# Mutational analysis of a minibinder against archaeal NusA

The target was an archaeal protein annotated as probable transcription termination protein NusA, possibly a single domain of it.

Target sequence: MATATYDTEMIRTLSMFESLTDVEARDCMMKEDEAYFIVPEGKAGMAIGKGGKVVKKVQNQLGKNVKIFEYKDNLGAFVNNLVSVDIRSLDIQDTEDGKTVEINVSNDNKGQLVGRDGENIDSIRDILKRTHNVNEVTVK

The starting design was a 64-residue minibinder: MNEERLQKILNRLKRLVEEVRGLEIKDMYIDDDDEDYLYIIIYAEDENGQEYEITVKIEKEYLQ

The site comprised the target's N-terminal strand (A2 to D7), the following helix (including T8, I11, L14, S15 and E18), the stretch from E24 to D27, and a helix around R130. Binder strand 3 paired with the N-terminal strand through backbone hydrogen bonds, while binder helix 1 lay against target I11, E18, E24, R26 and Y6.

All structures and binding changes were computed, and none was checked by experiment. Each step mutated the best design so far, called the working design, and was compared with it.

## 1. R21E and Y43Q

Binder R21, in helix 1, hydrogen-bonded to target Y6 near the like charge of target R26, and Y43, in strand 2, grazed target M1. For R21E with Y43Q, the model expected binding to fall sharply. No reliable bound structure emerged, so the loss could not be traced to a contact or to either mutation. Both were discarded.

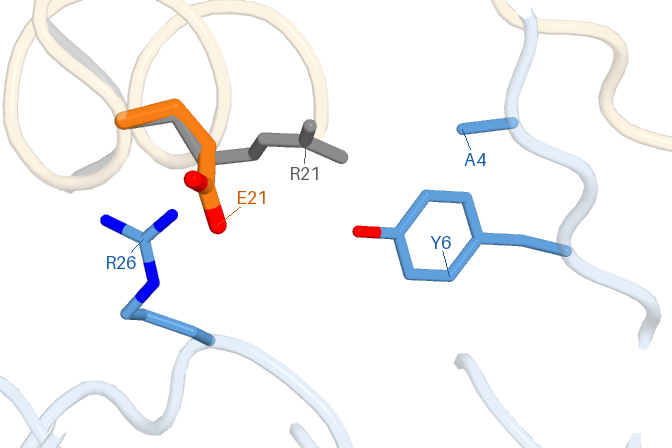
R21E overlaid on the earlier pose near target A4, Y6 and R26, with the old side chain gray, the new one orange and target residues blue. Each close-up shows one of several predicted models, with close polar atoms joined by dashes; the text follows the consensus of the predictions, so the two can differ.

## 2. V20R

Binder V20, in helix 1, rested against target E24 and R26. The binder bearing V20R was predicted to engage the target far less tightly than the working design, and was dropped. R20 formed a salt bridge with target E18 and lay against E24, while binder R15 lost its bridge to E18. With binder R12 and R15 already there, another arginine may have crowded this acidic patch.

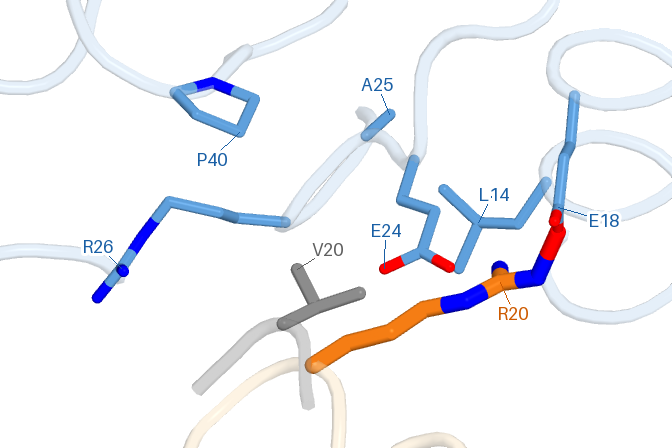
V20R with target E18, E24, A25 and R26.

## 3. R21M and Q50M

Binder R21 donated a hydrogen bond to target Y6, and Q50, in strand 3, brushed target M1 and A2. The binder with R21M and Q50M was expected to bind much less avidly than the working design, and was rejected. M21 only skimmed target R26, as M50 did target N133. Losing the bond to Y6 was a plausible cause, although the mutations were not separated.

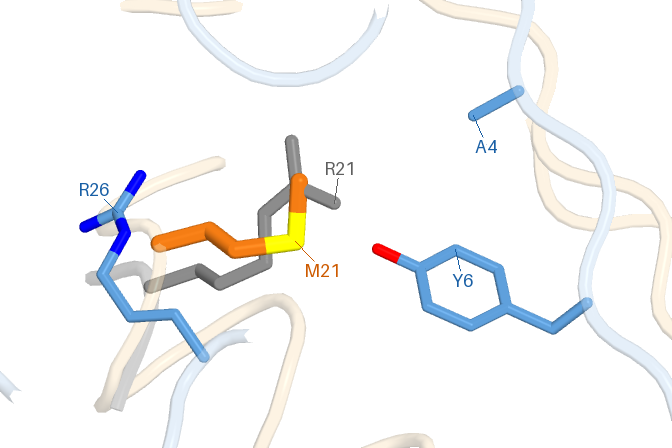
R21M with target A4, Y6 and R26.

## 4. V20G and E51L

Binder V20 contacted target E24 and R26, while E51, in strand 3, lay against target M1 and paired with the A2 backbone. With V20G and E51L, predicted affinity fell, and neither was kept. L51 preserved the contacts of E51. G20 made a backbone hydrogen bond to target R26 but lacked valine's packing, and binder R15 lost its bridge to target E18. This suggested, without isolating it, a cost from glycine, which also tends to destabilize helices.

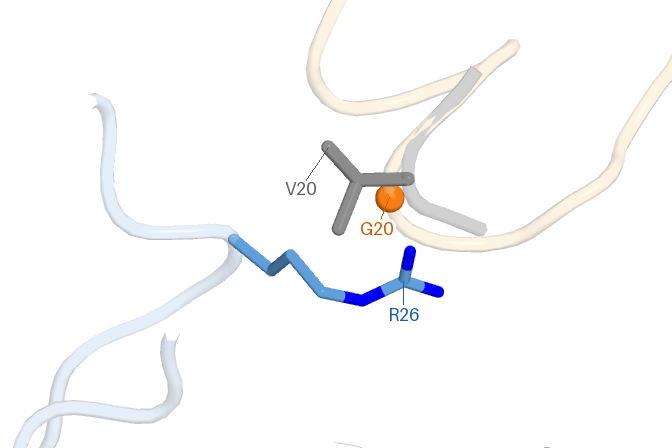
V20G beside target R26, with the old binder overlaid on the new pose.

## 5. Q50L

Binder Q50 made only marginal contact with target M1 and A2. Carrying Q50L, the binder was essentially unchanged in predicted binding, and Q50 was retained. L50 found no persistent partner, consistent with a peripheral position where added hydrophobicity had little to cover.

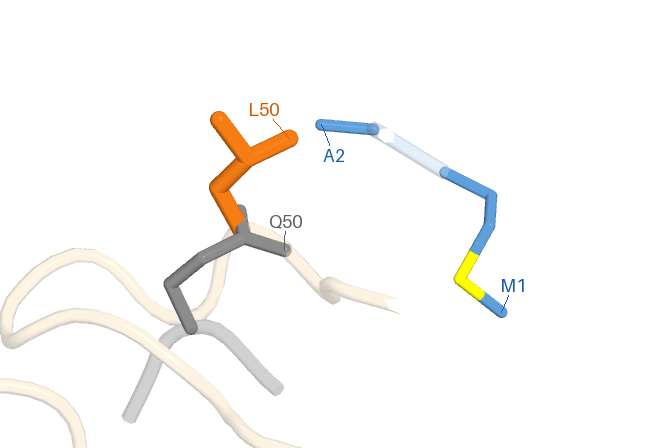
Q50L with target M1 and A2.

## 6. R12F

Binder R12, in helix 1, formed a salt bridge with target E18. For R12F, the model expected binding to rise, and this variant became the working design. F12 settled against target I11, L14 and S15. Covering this largely nonpolar helix face with an aromatic ring probably outweighed an exposed ion pair, particularly as binder R15 also reached E18.

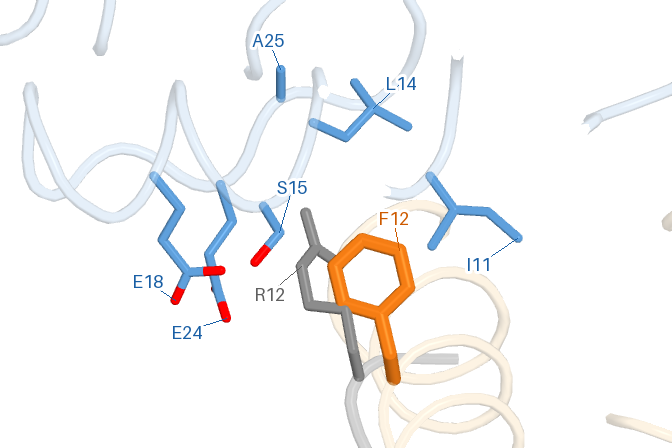
R12F with target I11, L14, S15 and E18.

## 7. Y52W

Binder Y52, in strand 3, lay against target A2. The binder bearing Y52W was predicted to engage the target more tightly than the working design, which it replaced. W52 kept A2 and extended to target T3, R130 and T131, while binder Q50 also settled against A2. The larger indole apparently spanned the space between the target's N-terminal strand and the R130 helix.

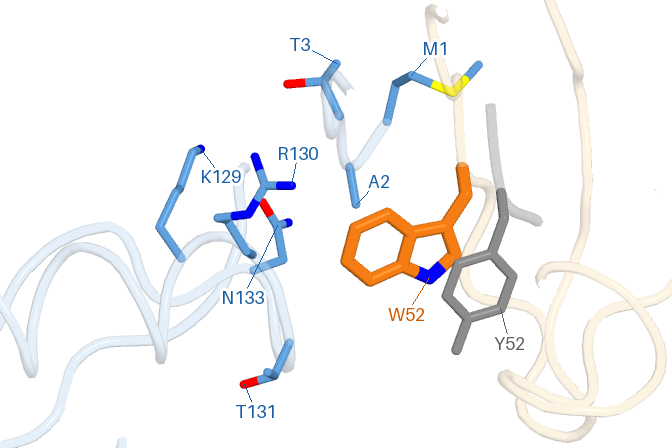
Y52W with target A2, T3, R130 and T131.

## 8. E59M

Binder E59, at the end of strand 3, made a backbone hydrogen bond to target T8. The binder with E59M was expected to bind about as avidly as the working design, so E59 stayed. M59 kept the bond and added packing against T8. The useful interaction here probably came from the main chain, which both residues supplied.

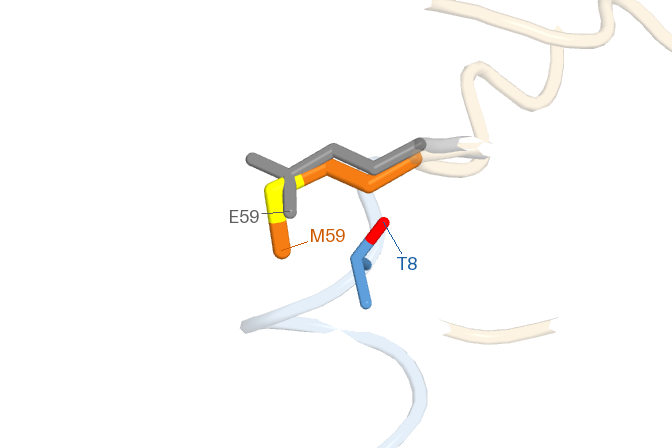
E59M beside target T8.

## 9. R15Y

Binder R15, in helix 1, formed salt bridges with target E18 and E24. With R15Y, computed affinity fell, and the mutation was discarded. Y15 hydrogen-bonded to and lay against target E24 but no longer engaged E18, and binder F12 lost contact with target S15. A neutral ring was probably a poor substitute for a positive charge between these carboxylates.

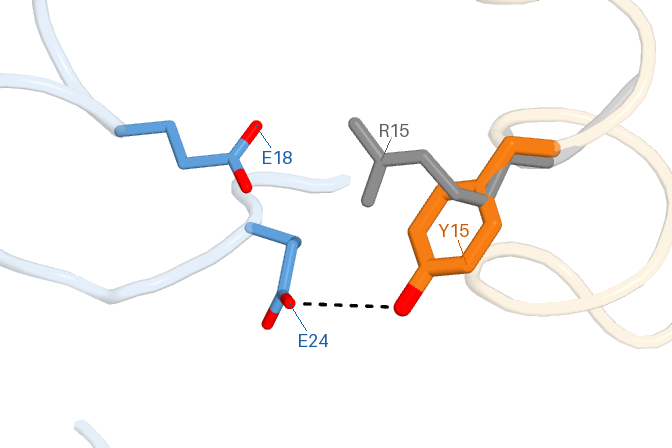
R15Y with target E18 and E24.

## 10. E51R

Binder E51 rested on target M1 and paired with the A2 backbone. Carrying E51R, the binder was about level with the working design in modelled binding, and the mutation was not adopted. R51 reproduced these contacts, as leucine had, suggesting that they depended little on side-chain charge.

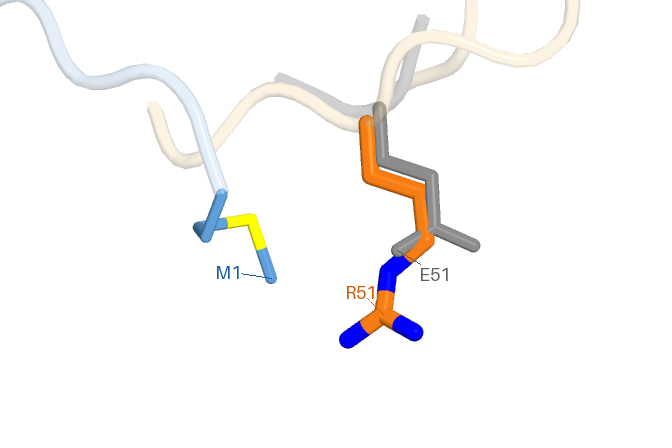
E51R beside target M1.

## 11. W52A

Binder W52 contacted target A2, T3, R130 and T131. For W52A, the model expected binding to fall, and tryptophan was retained. A52 only grazed target M1 and A2, and the neighbouring binder residues Q50 and E53 lost their packing on A2 and M1, respectively. Together with step 7, this suggested that the position rewarded a side chain large enough to reach the R130 helix.

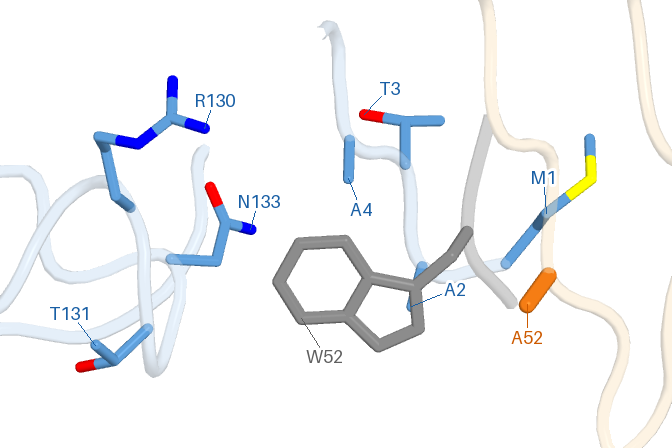
W52A with target M1, A2, T3, R130 and T131.

## 12. V20R and I58L

Binder V20 lay against target E24 and R26, with a backbone hydrogen bond to R26, and I58, in strand 3, brushed target T8. The binder bearing V20R and I58L was predicted to engage the target more tightly, and became the working design.

R20 bridged to target E18, lay against E24, hydrogen-bonded to the A25 backbone and kept the bond to R26. L58 only skimmed target T8 and I11. Binder R21 gained a salt bridge with target D27 and a hydrogen bond to the R130 backbone, while binder L16 exchanged target R26 for L14, and F12 lost target S15.

The contrast with step 2 may reflect the intervening removal of binder R12, which left less competition for target E18. However, W52 and L58 also differed, so the gain could not be assigned to V20R alone.

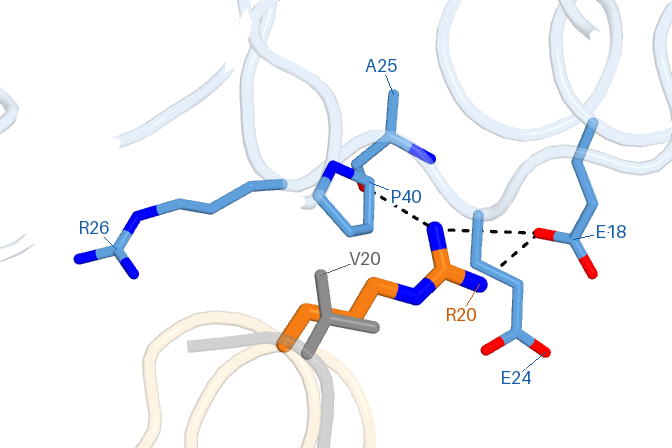
V20R with target E18, E24, A25 and R26.

## 13. L13A

Binder L13, in helix 1, now made only light contact with target I11. The binder with L13A was expected to bind about as avidly as the working design, and was not carried forward. A13 had no lasting target contact, and small gains and losses appeared elsewhere. The leucine apparently contributed little to this interface.

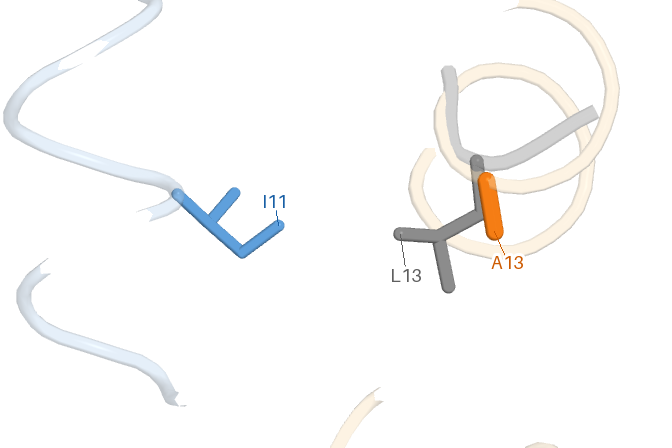
L13A beside target I11.

## 14. L16Y

Binder L16, in helix 1, nestled against target Y6 and L14. With L16Y, predicted affinity fell steeply, and leucine was kept. Y16 contacted target Y6 and R26, hydrogen-bonding to Y6 and the R26 backbone. However, binder R21 lost its salt bridge with target D27, and W52 lost target T131. The bulkier, more polar ring probably disturbed the surrounding fit by more than its new bonds repaid.

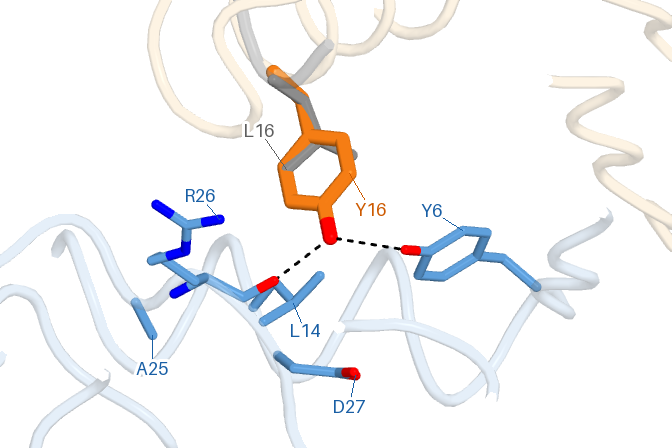
L16Y with target Y6, L14, R26 and D27.

## 15. K57I

Binder K57, in strand 3, paired with the backbone of target Y6 and T8. Carrying K57I, the binder showed no appreciable change in predicted binding, and K57 remained. I57 preserved the pairing and added contact with target T5, which apparently mattered little beside the main-chain bonds.

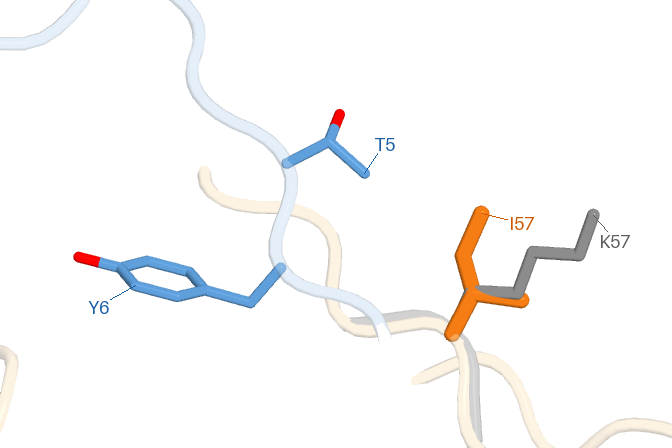
K57I with target T5 and Y6.

## 16. V56I

Binder V56, in strand 3, lay against target Y6. For V56I, the model expected binding to hold, and the working design stood. I56 touched target Y6 and I11 only lightly, so the extra methyl group seemed to be tolerated without improving the fit.

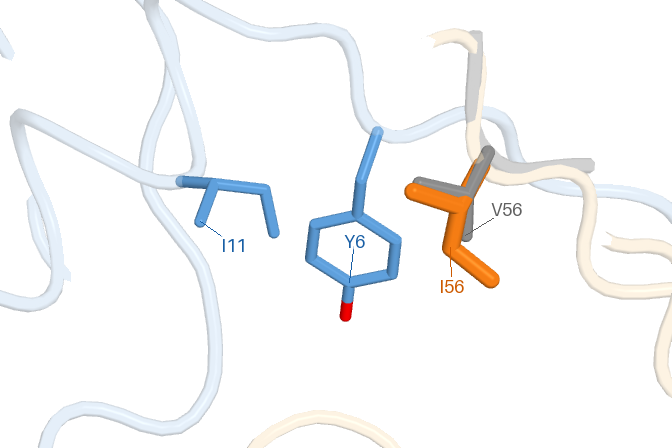
V56I with target Y6 and I11.

## 17. R21Q

Binder R21 hydrogen-bonded to target Y6 and the R130 backbone, bridged to D27 and lay against R26, close to the positive charges of R26 and R130. The binder bearing R21Q was predicted to engage the target about as tightly as the working design, and was not adopted. Q21 kept the bond to Y6 and added one to the target R26 backbone. Relief of charge repulsion may have offset the lost salt bridge. Unlike the glutamate and methionine tried earlier, arginine and glutamine both donate side-chain hydrogen bonds, which may be what this position needed.

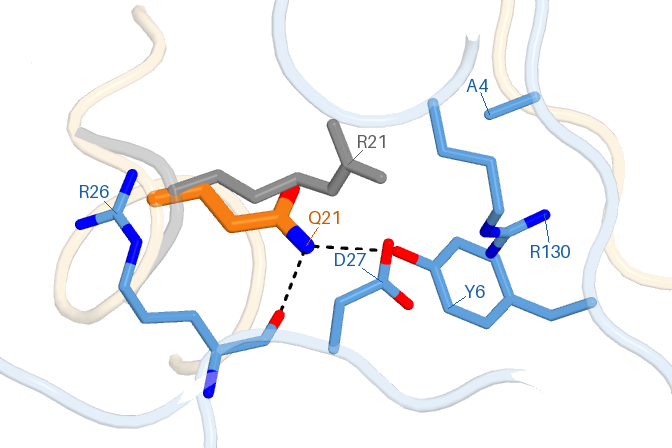
R21Q with target Y6, R26, D27 and R130.

## Final design and target preferences

The best design was that of step 12, carrying R12F, V20R, Y52W and I58L. It had a confidently modelled interface and was predicted to bind far better than the starting design.

Final sequence: MNEERLQKILNFLKRLVEERRGLEIKDMYIDDDDEDYLYIIIYAEDENGQEWEITVKLEKEYLQ

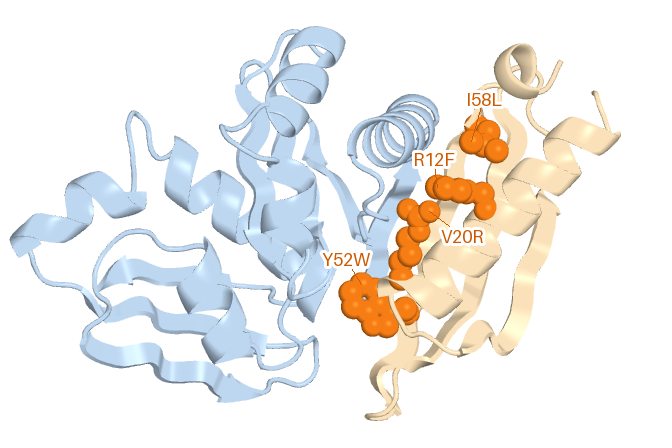
The final complex, with the target pale blue, the binder pale orange and side chains that differ from the start as orange spheres.

The predictions favored a binder strand paired with target A2, A4, Y6 and T8 through positions 51, 53, 55 and 57. Side-chain changes at binder positions 51, 57 and 59 were neutral when made alone, as were those tried at 13, 50 and 56.

Side chains mattered more around this pairing. The model preferred tryptophan at binder position 52, reaching target R130 and T131, phenylalanine at 12, against target I11, and leucine at 16, between target Y6 and L14. Position 21 appeared to need a hydrogen-bond donor for target Y6, either arginine or glutamine. The acidic patch at target E18 and E24 favored arginine: at binder position 15 when tested, and at 20 in the company of F12, W52 and L58.

The predictions argued against shrinking position 52, placing tyrosine at 15 or 16, and combining arginines at 12, 15 and 20. Glycine at 20 and glutamate or methionine at 21 were also suspect, although each was tested only alongside another mutation.